# Reshaping a minibinder for a Corynebacterium peptidase

The target, a peptidase C26 family protein from Corynebacterium: MTEITIIQPDPTVPIGRIAPWLEEIGATYTTVRLCREPVPAITDCGEGIIILGGAMDALNEEKAPWLPALRTLLDDALTTHIPVIGICLGHQIIANCFGGTVTVAAPGQGQEGAAEVTLTSEGACDPLLGALPTTFEVAESHFDAVDVLPPQATLLATGEPCPVQAFRLGSIVGVQFHPEATPELVEEWSKTNGTDSEAIVAKLRAVDKQVEANGRALIAAFVEQVGANQPKRACSVDAGV

The starting minibinder, 74 residues long: HPLTEQERFNLMLAARLEFDEEIARSGGQTAATDALQEEFYKEVFKLFADPNVPDFAARLQEILERYLARHRRL

In silico complex, binder last:
């Protein structure tokens, strides 16, 4: 049975729709809440890791003192080939960890609500992003953005006004959009942001069936990749013995 | 030699950052600069999204120079 470790930096950004999708697939998960618990060692994680978003920025160790430990976990996951998907803040933390650049409150790149994302040529062939149509609907909620990809990272998806929507570095994928979010959750976030939550959520509800289907397909592909990766872990040399 | 998709993407990002820096140097964001910036981003993304643009780097530079000139007139 596949086990997924959920890293939750911010209690206001829960696992969301990912929980029932994992249950449908027969995967189990354990949530690590960084406001209450330390970042786990890679040897204490499941076969795959999902890093959720949060309201803090990817750079501020004072407000997010767990950032150094999370970078260690990410480095260990890359070295040991453990599949990771980072969502929004998680995507930005991954980019910063591996030498990319994140801009806080990036001018003109902020998004709230329904958006359209387009796969690159590499994204169409990616085991995760390739499960999605060339152009697909997502939920967005962010003001910070990745402006420079990590060295050796491959751009998988792009869009307007935020061009870095997804990338891969080895076993690690980051996505800027929120596959886990319901319209109600985006509404709550927009109210906290002081933006026009009623207009934002109305537009998102109009396309939510597509948004949900895309998120479900992405997570199903992730669990499939985690399951396919497991035969190689029987060679425990990569596990650091 | 033709640029790869990722090379074109990186050039587009560099052009966006250059325009952002010019706005910051010139007194920062206003409603007029926000609108101009949005228009610029849309145009360079449209250029990037077309895989068959001849002389991509030159065309991108031409767009950037036009928007820098428009910004100076604000």
């Amino acid at each position: 049975m596949t086990e997924i470790t959920i890293i939750q930096p911010d209690p206001t950004v829960p696992i969301g729709r990912i929980a029932p999708w994992l249950e449908e697939i027969g995967a189990t998960y354990t949530t690590v809440r960084l406001c209450r618990e330390p970042v786990p060692a890679i040897t204490d994680c499941g076969e795959g890791i999902i890093i959720l978003g949060g309201a803090m920025d990817a750079l501020n160790e004072e407000k997010a003192p767990w950032l150094p430990a999370l970078r260690t976990l990410l480095d260990d996951a890359l070295t040991t080939h453990i599949p990771v998907i980072g969502i929004c803040l998680g995507h930005q933390i991954i980019a910063n960890c591996f030498g990319g650049t994140v801009t806080v409150a990036a001018p003109g790149q902020g998004q709230e609500g329904a958006a359209e994302v387009t796969l690159t040529s590499e994204g169409a062939c990616d085991p995760l992003l390739g499960a999605l149509p060339t152009t697909f609907e997502v939920a967005e909620s962010h003001f910070d953005a990745v402006d420079v990809l990590p060295p050796q990272a491959t751009l998988l998806a792009t869009g307007e006004p935020c061009p870095v929507q997804a990338f891969r570095l080895g076993s690690i994928v980051g996505v800027q959009f929120h596959p886990e979010a319901t319209p109600e959750l985006v509404e709550e976030w927009s109210k906290t942001n002081g933006t026009d939550s009623e207009a934002i959520v109305a537009k998102l509800r109009a396309v939510d069936k597509q948004v949900e289907a895309n998120g479900r397909a992405l997570i199903a592909a992730f669990v499939e990749q985690v399951g396919a990766n497991q035969p190689k872990r029987a060679c425990s040399v990569d596990a650091g013995v | 030699h033709p640029l790869t998709e990722q090379e074109r993407f990186n050039l587009m990002l560099a052009a966006r950052l250059e325009f952002d820096e010019e706005i910051a140097r010139s007194g920062g964001q206003t409603a007029a600069t926000d609108a101009l910036q949005e228009e610029f981003y849309k145009e360079v993304f449209k250029l990037f999204a077309d895989p068959n643009v001849p002389d991509f780097a030159a065309r991108l530079q031409e767009i950037l120079e036009r928007y820098l000139a428009r910004h100076r007139r604000l």

The site on the target takes in strand residues such as T118, D147, L155 and T158, a helical turn at S121, and loops at P107–Q109 and G159–V164. All structures and binding effects here are computed, not measured, and may be mistaken. Each mutant is made from the template, meaning the best design so far, and compared with it. The first template is the starting design, which has no reliably modelled position on the target.

## Along the binder's first helix

Does the E5K mutant retain, exceed or fall short of the template's binding?

It is predicted to fall short. The change reverses a charge near the start of the binder's first helix. Neither design settles into a dependable pose, so there are no contacts to explain the loss, and E5 stays.

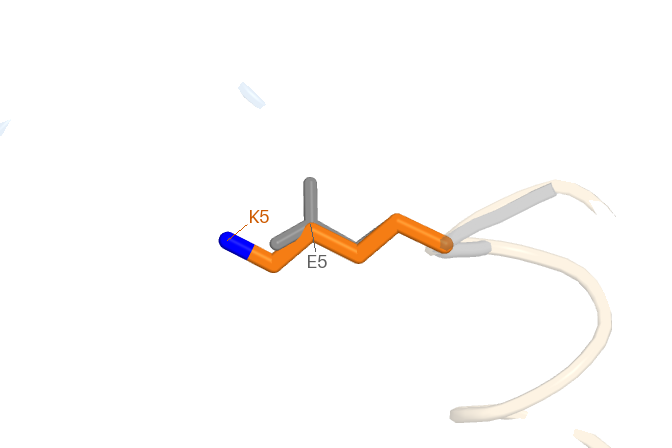
E5K, with the old binder laid onto the new pose and no target residue near enough to draw; close-ups show old side chains in gray, new ones in orange and target residues in blue. Each close-up shows one of several predicted models, with close polar atoms joined by dashes; a bond that most other predictions lack is treated as absent in the text.

Where does L17K stand relative to the template?

Far ahead in predicted binding, and it becomes the template. With leucine at this first-helix position the binder has no clear placement. With lysine it has one, although K17 only grazes the target's T101 and V148. So light a touch does not explain the gain. Possibly, replacing a greasy side chain with a charged one discourages competing orientations.

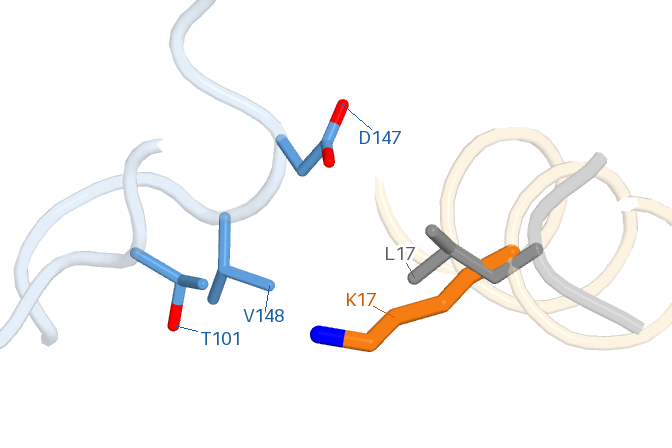
L17K, with target residues T101, D147 and V148.

Is binding better after E5T, or not?

It is predicted to be much worse. In the template, the binder's E5 rests against the target's T120 and hydrogen-bonds to S121, including its backbone. With threonine, the model no longer places the binder reliably. A carboxylate is well suited to accepting hydrogen bonds at the start of a helix, and threonine probably lacks both the reach and the charge.

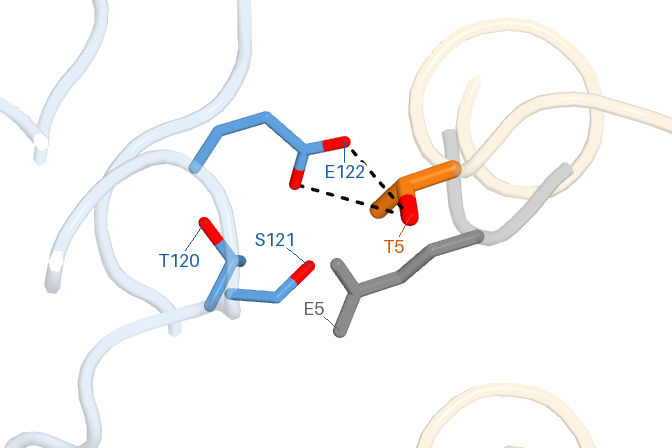
E5T, with target residues T120, S121 and E122.

How does E5G affect binding?

The prediction is severely impaired binding, with no trustworthy pose. Glycine has no side chain to meet the target's T120 or bond to S121, and it also tends to loosen helices. Since threonine fares badly too, the loss of the glutamate is the likelier common cause.

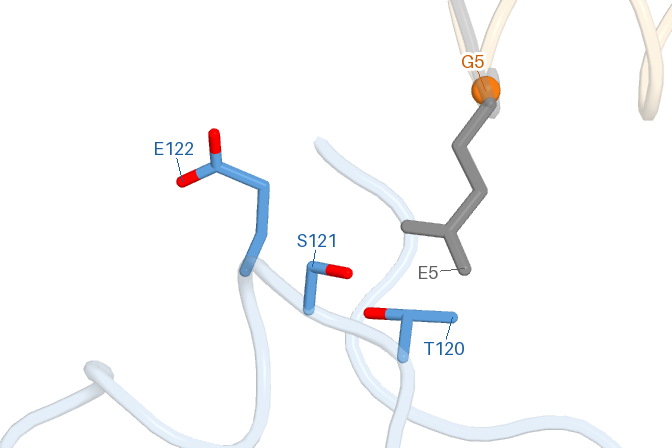
E5G laid onto the earlier design's pose, with target residues T120, S121 and E122.

Would F9W/K42P make a stronger or a weaker binder?

A much weaker one is expected, and its placement is uncertain. In the template, the binder's F9 lies on a hydrophobic patch formed by the target's L155, P163 and V164, while K42, in the second helix, just brushes the target's E160. Tryptophan may crowd the patch and proline may kink the helix, but the paired changes cannot be judged separately.

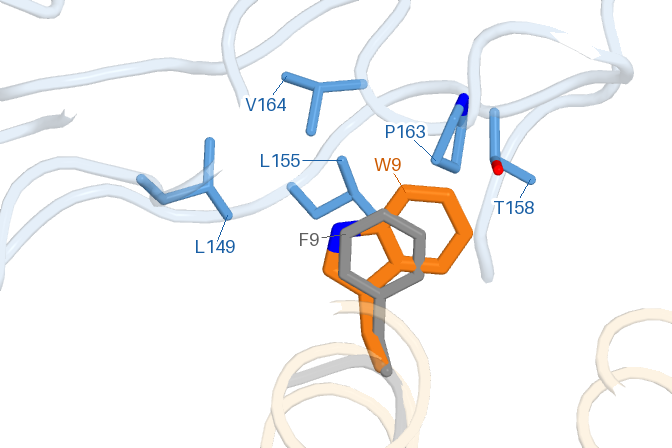
F9W laid onto the earlier design's pose, with target residues L149, L155, T158, P163 and V164.

Does L13W keep up with the template?

It falls far short in the prediction. The binder's L13 sits one helical turn from F9 and covers the target's P163 and V164. With tryptophan there, no dependable pose remains. The large, rigid ring is hydrophobic enough, but seemingly has the wrong shape for this space.

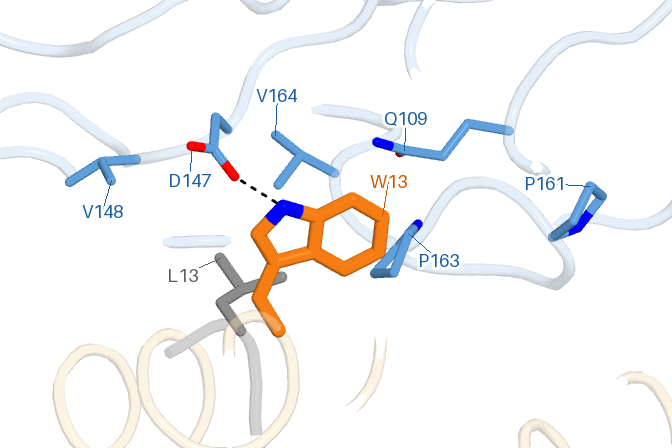
L13W, with target residues Q109, D147, V148, P161, P163 and V164.

## The edges of the site

Where does Q6V/Q37W stand against the template?

Far behind in modelled binding, with no settled pose. The binder's Q6 hydrogen-bonds to the target backbone at A153 and L155 and leans on T154, while Q37, in the second helix, meets the target's P107. Valine's side chain cannot make those bonds, which is a plausible cause, though the bulk of tryptophan at 37 could also contribute.

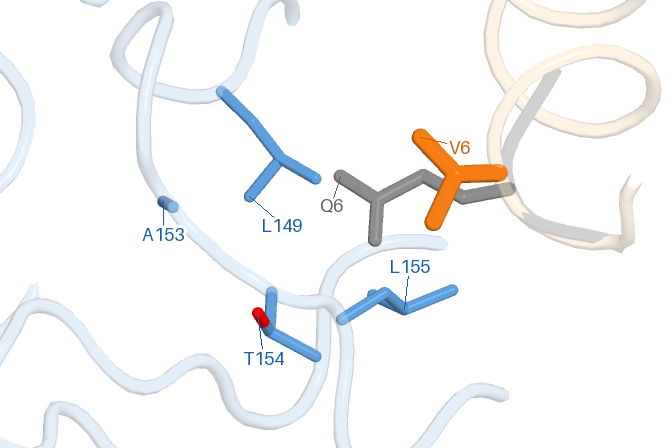
Q6V laid onto the earlier design's pose, with target residues L149, A153, T154 and L155.

Does E5N/Q37V improve binding?

No, it is predicted to be far worse, and the binder's position becomes unclear. Asparagine can form hydrogen bonds, but it is shorter than E5 and neutral, so it may not hold the target's S121. Valine replaces the glutamine that touches the target's P107 and is less comfortable in a helix. The result fits the other changes at E5 without isolating either cause.

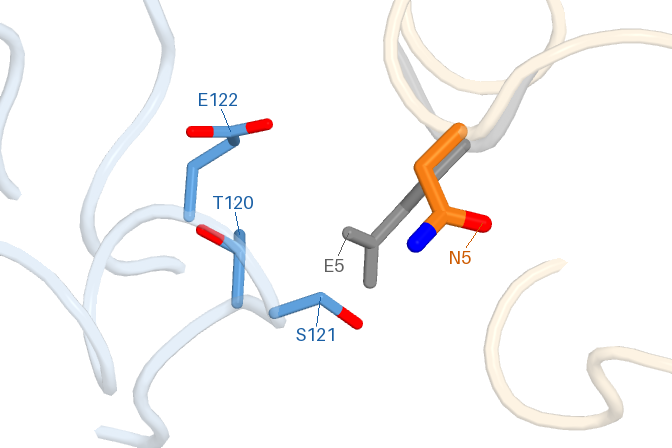
E5N laid onto the earlier design's pose, with target residues T120, S121 and E122.

## The binder's second helix

What is the binding outcome of A49R?

Improved binding is predicted, and this mutant, which also carries K17, becomes the template. The binder's A49 makes no consistent contact, whereas arginine reaches the target's T118. Elsewhere, the binder's Q6 now also rests against the target's L155. The long side chain probably bridges a gap that alanine leaves open and helps seat the binder.

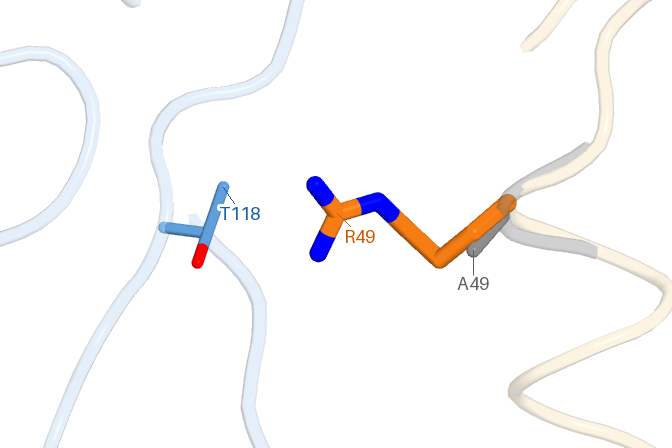
A49R, with target residue T118.

Would F45H give a stronger or a weaker binder?

Much weaker, by prediction. The binder's F45 lies across the target's T158, G159 and E160, and the smaller, more polar histidine ring misses T158. The first helix adjusts too: E5 gains contact with S121 and R16 bonds to the backbone of E160, but Q6 loses its packing against T154 and L155, and M12 leaves P163. The ring at 45 appears to influence how the whole binder sits.

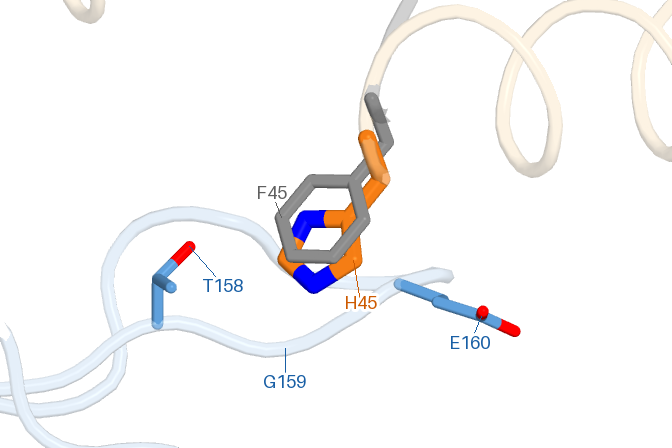
F45H, with target residues T158, G159 and E160.

Does F45L match, exceed or fall short of the template?

It is computed to fall far short, with no reliable pose. Leucine keeps the hydrophobic character but gives up the flat face that covers the target's T158–E160. Glycine leaves the backbone exposed at G159, a surface that suits a ring. Together with histidine, this suggests that the position needs both aromatic shape and enough size.

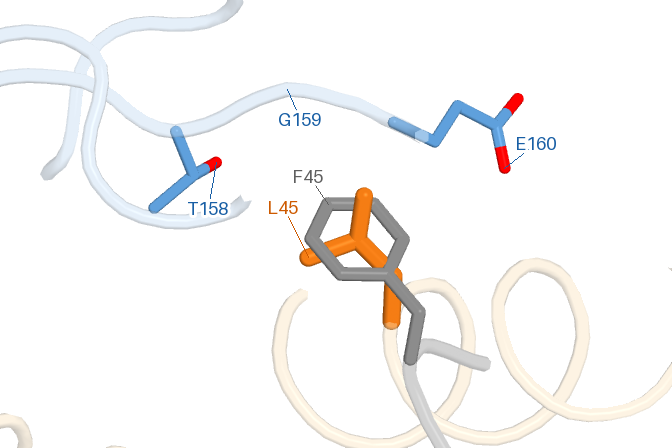
F45L, with target residues T158, G159 and E160.

Where does Q37M stand relative to the template?

About level in predicted binding, so Q37 stays. Methionine touches the target's P107 just as glutamine does. Both side chains are long and flexible, which suggests that this contact has little need of the amide group. Whether tryptophan or valine would be tolerated alone remains unknown.

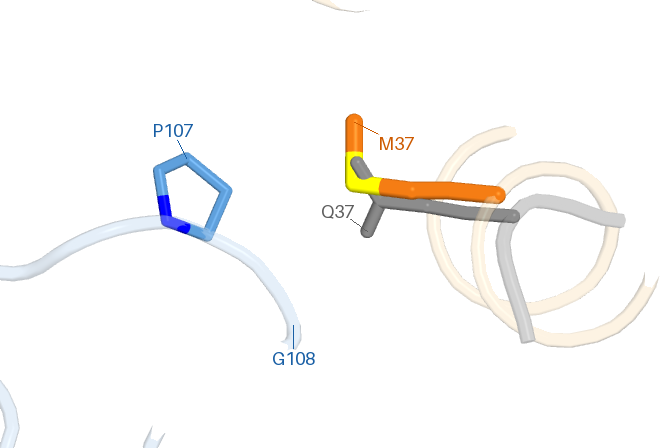
Q37M, with target residues P107 and G108.

## The central patch and its neighbours

Is binding better after L13I?

No, the model makes it much worse. Isoleucine still touches the target's P163, as leucine does in this template, but other contacts disappear: the binder's Q6 loses its packing on L155, M12 parts from P163, and Q37 from P107. Isoleucine branches right beside the backbone, and that extra width may tilt the helix enough to disturb distant contacts.

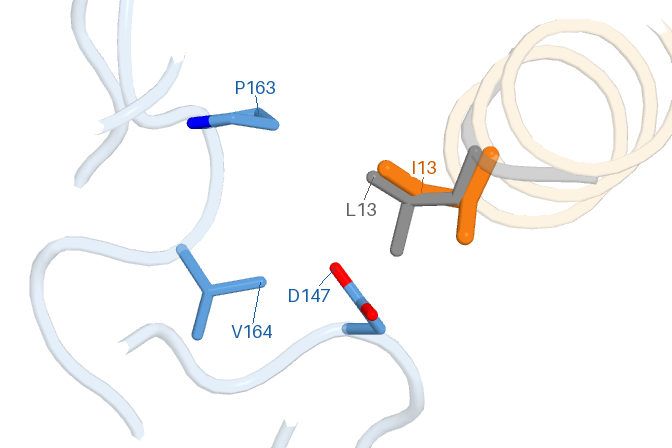
L13I, with target residues D147, P163 and V164.

What does Q6N/N10Q do to binding?

Badly impaired binding is predicted, and the pose is no longer dependable. The binder's Q6 bonds to the backbone of the target's A153 and L155 and nestles against T154 and L155, while N10 only skims L149. Asparagine keeps the amide at 6 but may be too short to deliver it. The longer side chain at 10 could also be at fault.

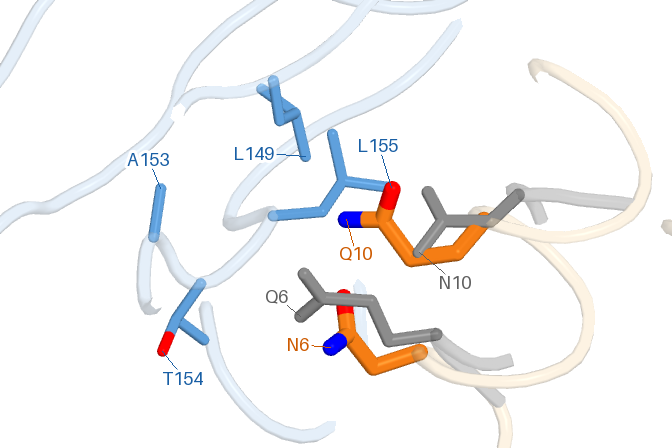
Q6N/N10Q, with target residues L149, A153, T154 and L155.

Would you call L13M/F45Y a stronger or a weaker binder?

Stronger, as predicted, and both changes join the template. The binder's M13 keeps leucine's contact with the target's P163 and extends to D147. Y45 covers T158–E160 as phenylalanine does and adds hydrogen bonds to T158 and the backbone of G159. Methionine presumably fits by being slim and flexible, while tyrosine keeps the full ring and supplies a hydroxyl. Neither is tried alone, so the credit belongs to the pair.

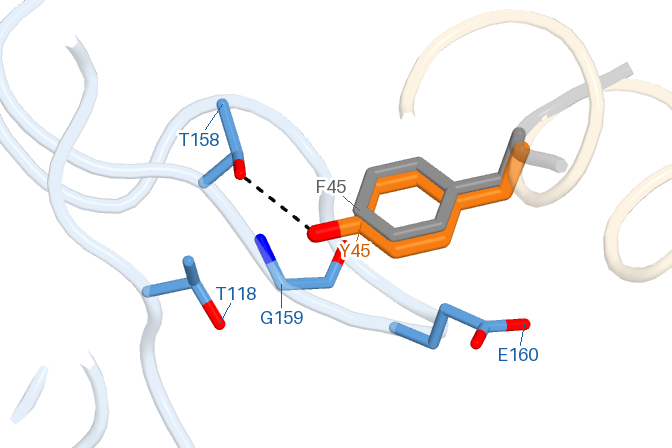
F45Y, with target residues T118, T158, G159 and E160.

## Beside target residues P161 and T118

Does R16N/R49S retain the template's binding?

It is predicted to fall far short. In the template, the binder's R16 hydrogen-bonds to the backbone of the target's P161 and lies against P163, while R49 meets T118. The mutant adopts a different pose, with N16 bonding to the backbone of the target's C35 and touching R36, and S49 grazing K63. Shortening both arginines probably removes supports for the earlier pose, though their separate shares are unknown.

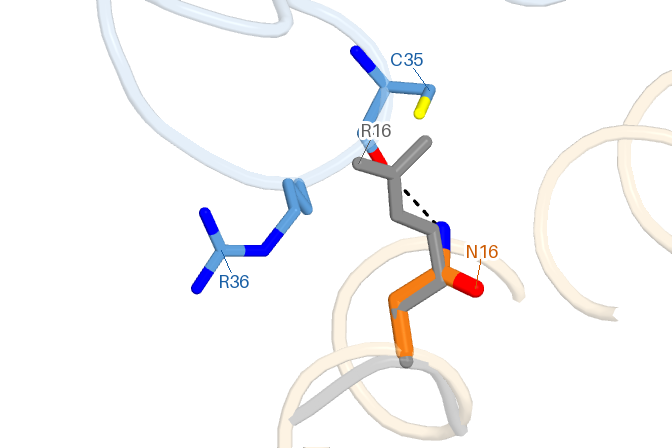
R16N, with the old binder laid onto the new pose and target residues C35 and R36.

Where does R49L stand against the template?

Behind it in predicted binding, so R49 stays. Leucine makes no lasting contact where arginine reaches the target's T118. The binder also loses the packing of Q6 on L155, the contact of F9 with T158, and the hydrogen bond from Y45 to T158. As with alanine, a shorter hydrophobic side chain seems unable to steady this edge.

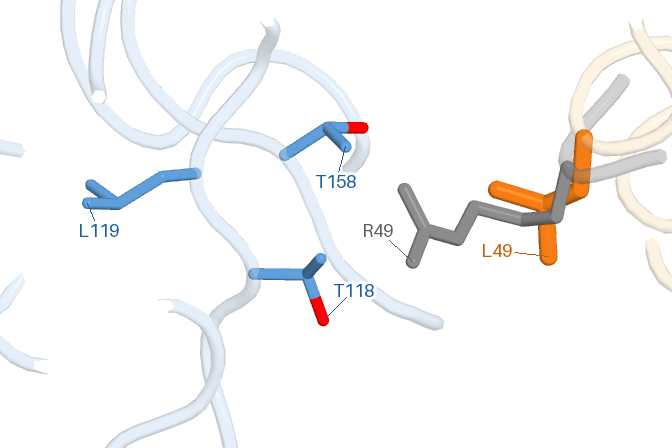
R49L, with target residues T118, L119 and T158.

## The whole interface

Which design comes out best overall?

It is the one carrying L13M/L17K/F45Y/A49R. Its predicted binding is far better than that of the starting design, and its interface is modelled with confidence.

Its sequence: HPLTEQERFNLMMAARKEFDEEIARSGGQTAATDALQEEFYKEVYKLFRDPNVPDFAARLQEILERYLARHRRL

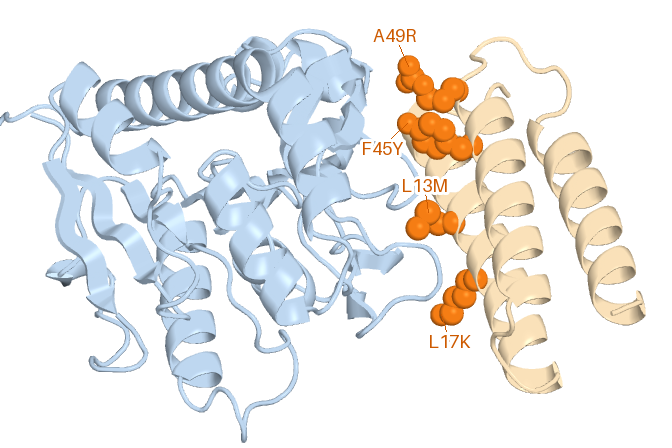
The whole final complex, with the target in pale blue, the binder in pale orange and the side chains that differ from the start as orange spheres.

What does this target want from a binder?

On the binder's first helix, the predictions favor a hydrophobic centre with long polar side chains around it. F9, M12 and M13 gather on the target's P163, with F9 also covering L155, T158 and V164. E5 bonds to S121, Q6 to the backbone of A153 and L155, and R16 to the backbone of P161. Lysine is strongly preferred to leucine at 17, for reasons its contacts leave unclear.

On the second helix, they favor a full-sized aromatic ring at 45 over the target's T158–E160, with tyrosine at 45 and methionine at 13 as the best pairing tried. Arginine at 49 supplies the reach to T118, and F48 adds cover over T158. The binder's Q29, Q37 and Y41 meet the loop around P107, where methionine serves about as well at 37.

The predictions argue against shortening E5 or reversing its charge, against tryptophan or isoleucine at 13, histidine or leucine at 45, and shorter side chains at 49. Shortening Q6 or R16, enlarging F9 and putting proline at 42 also look risky, though each is seen only alongside another change.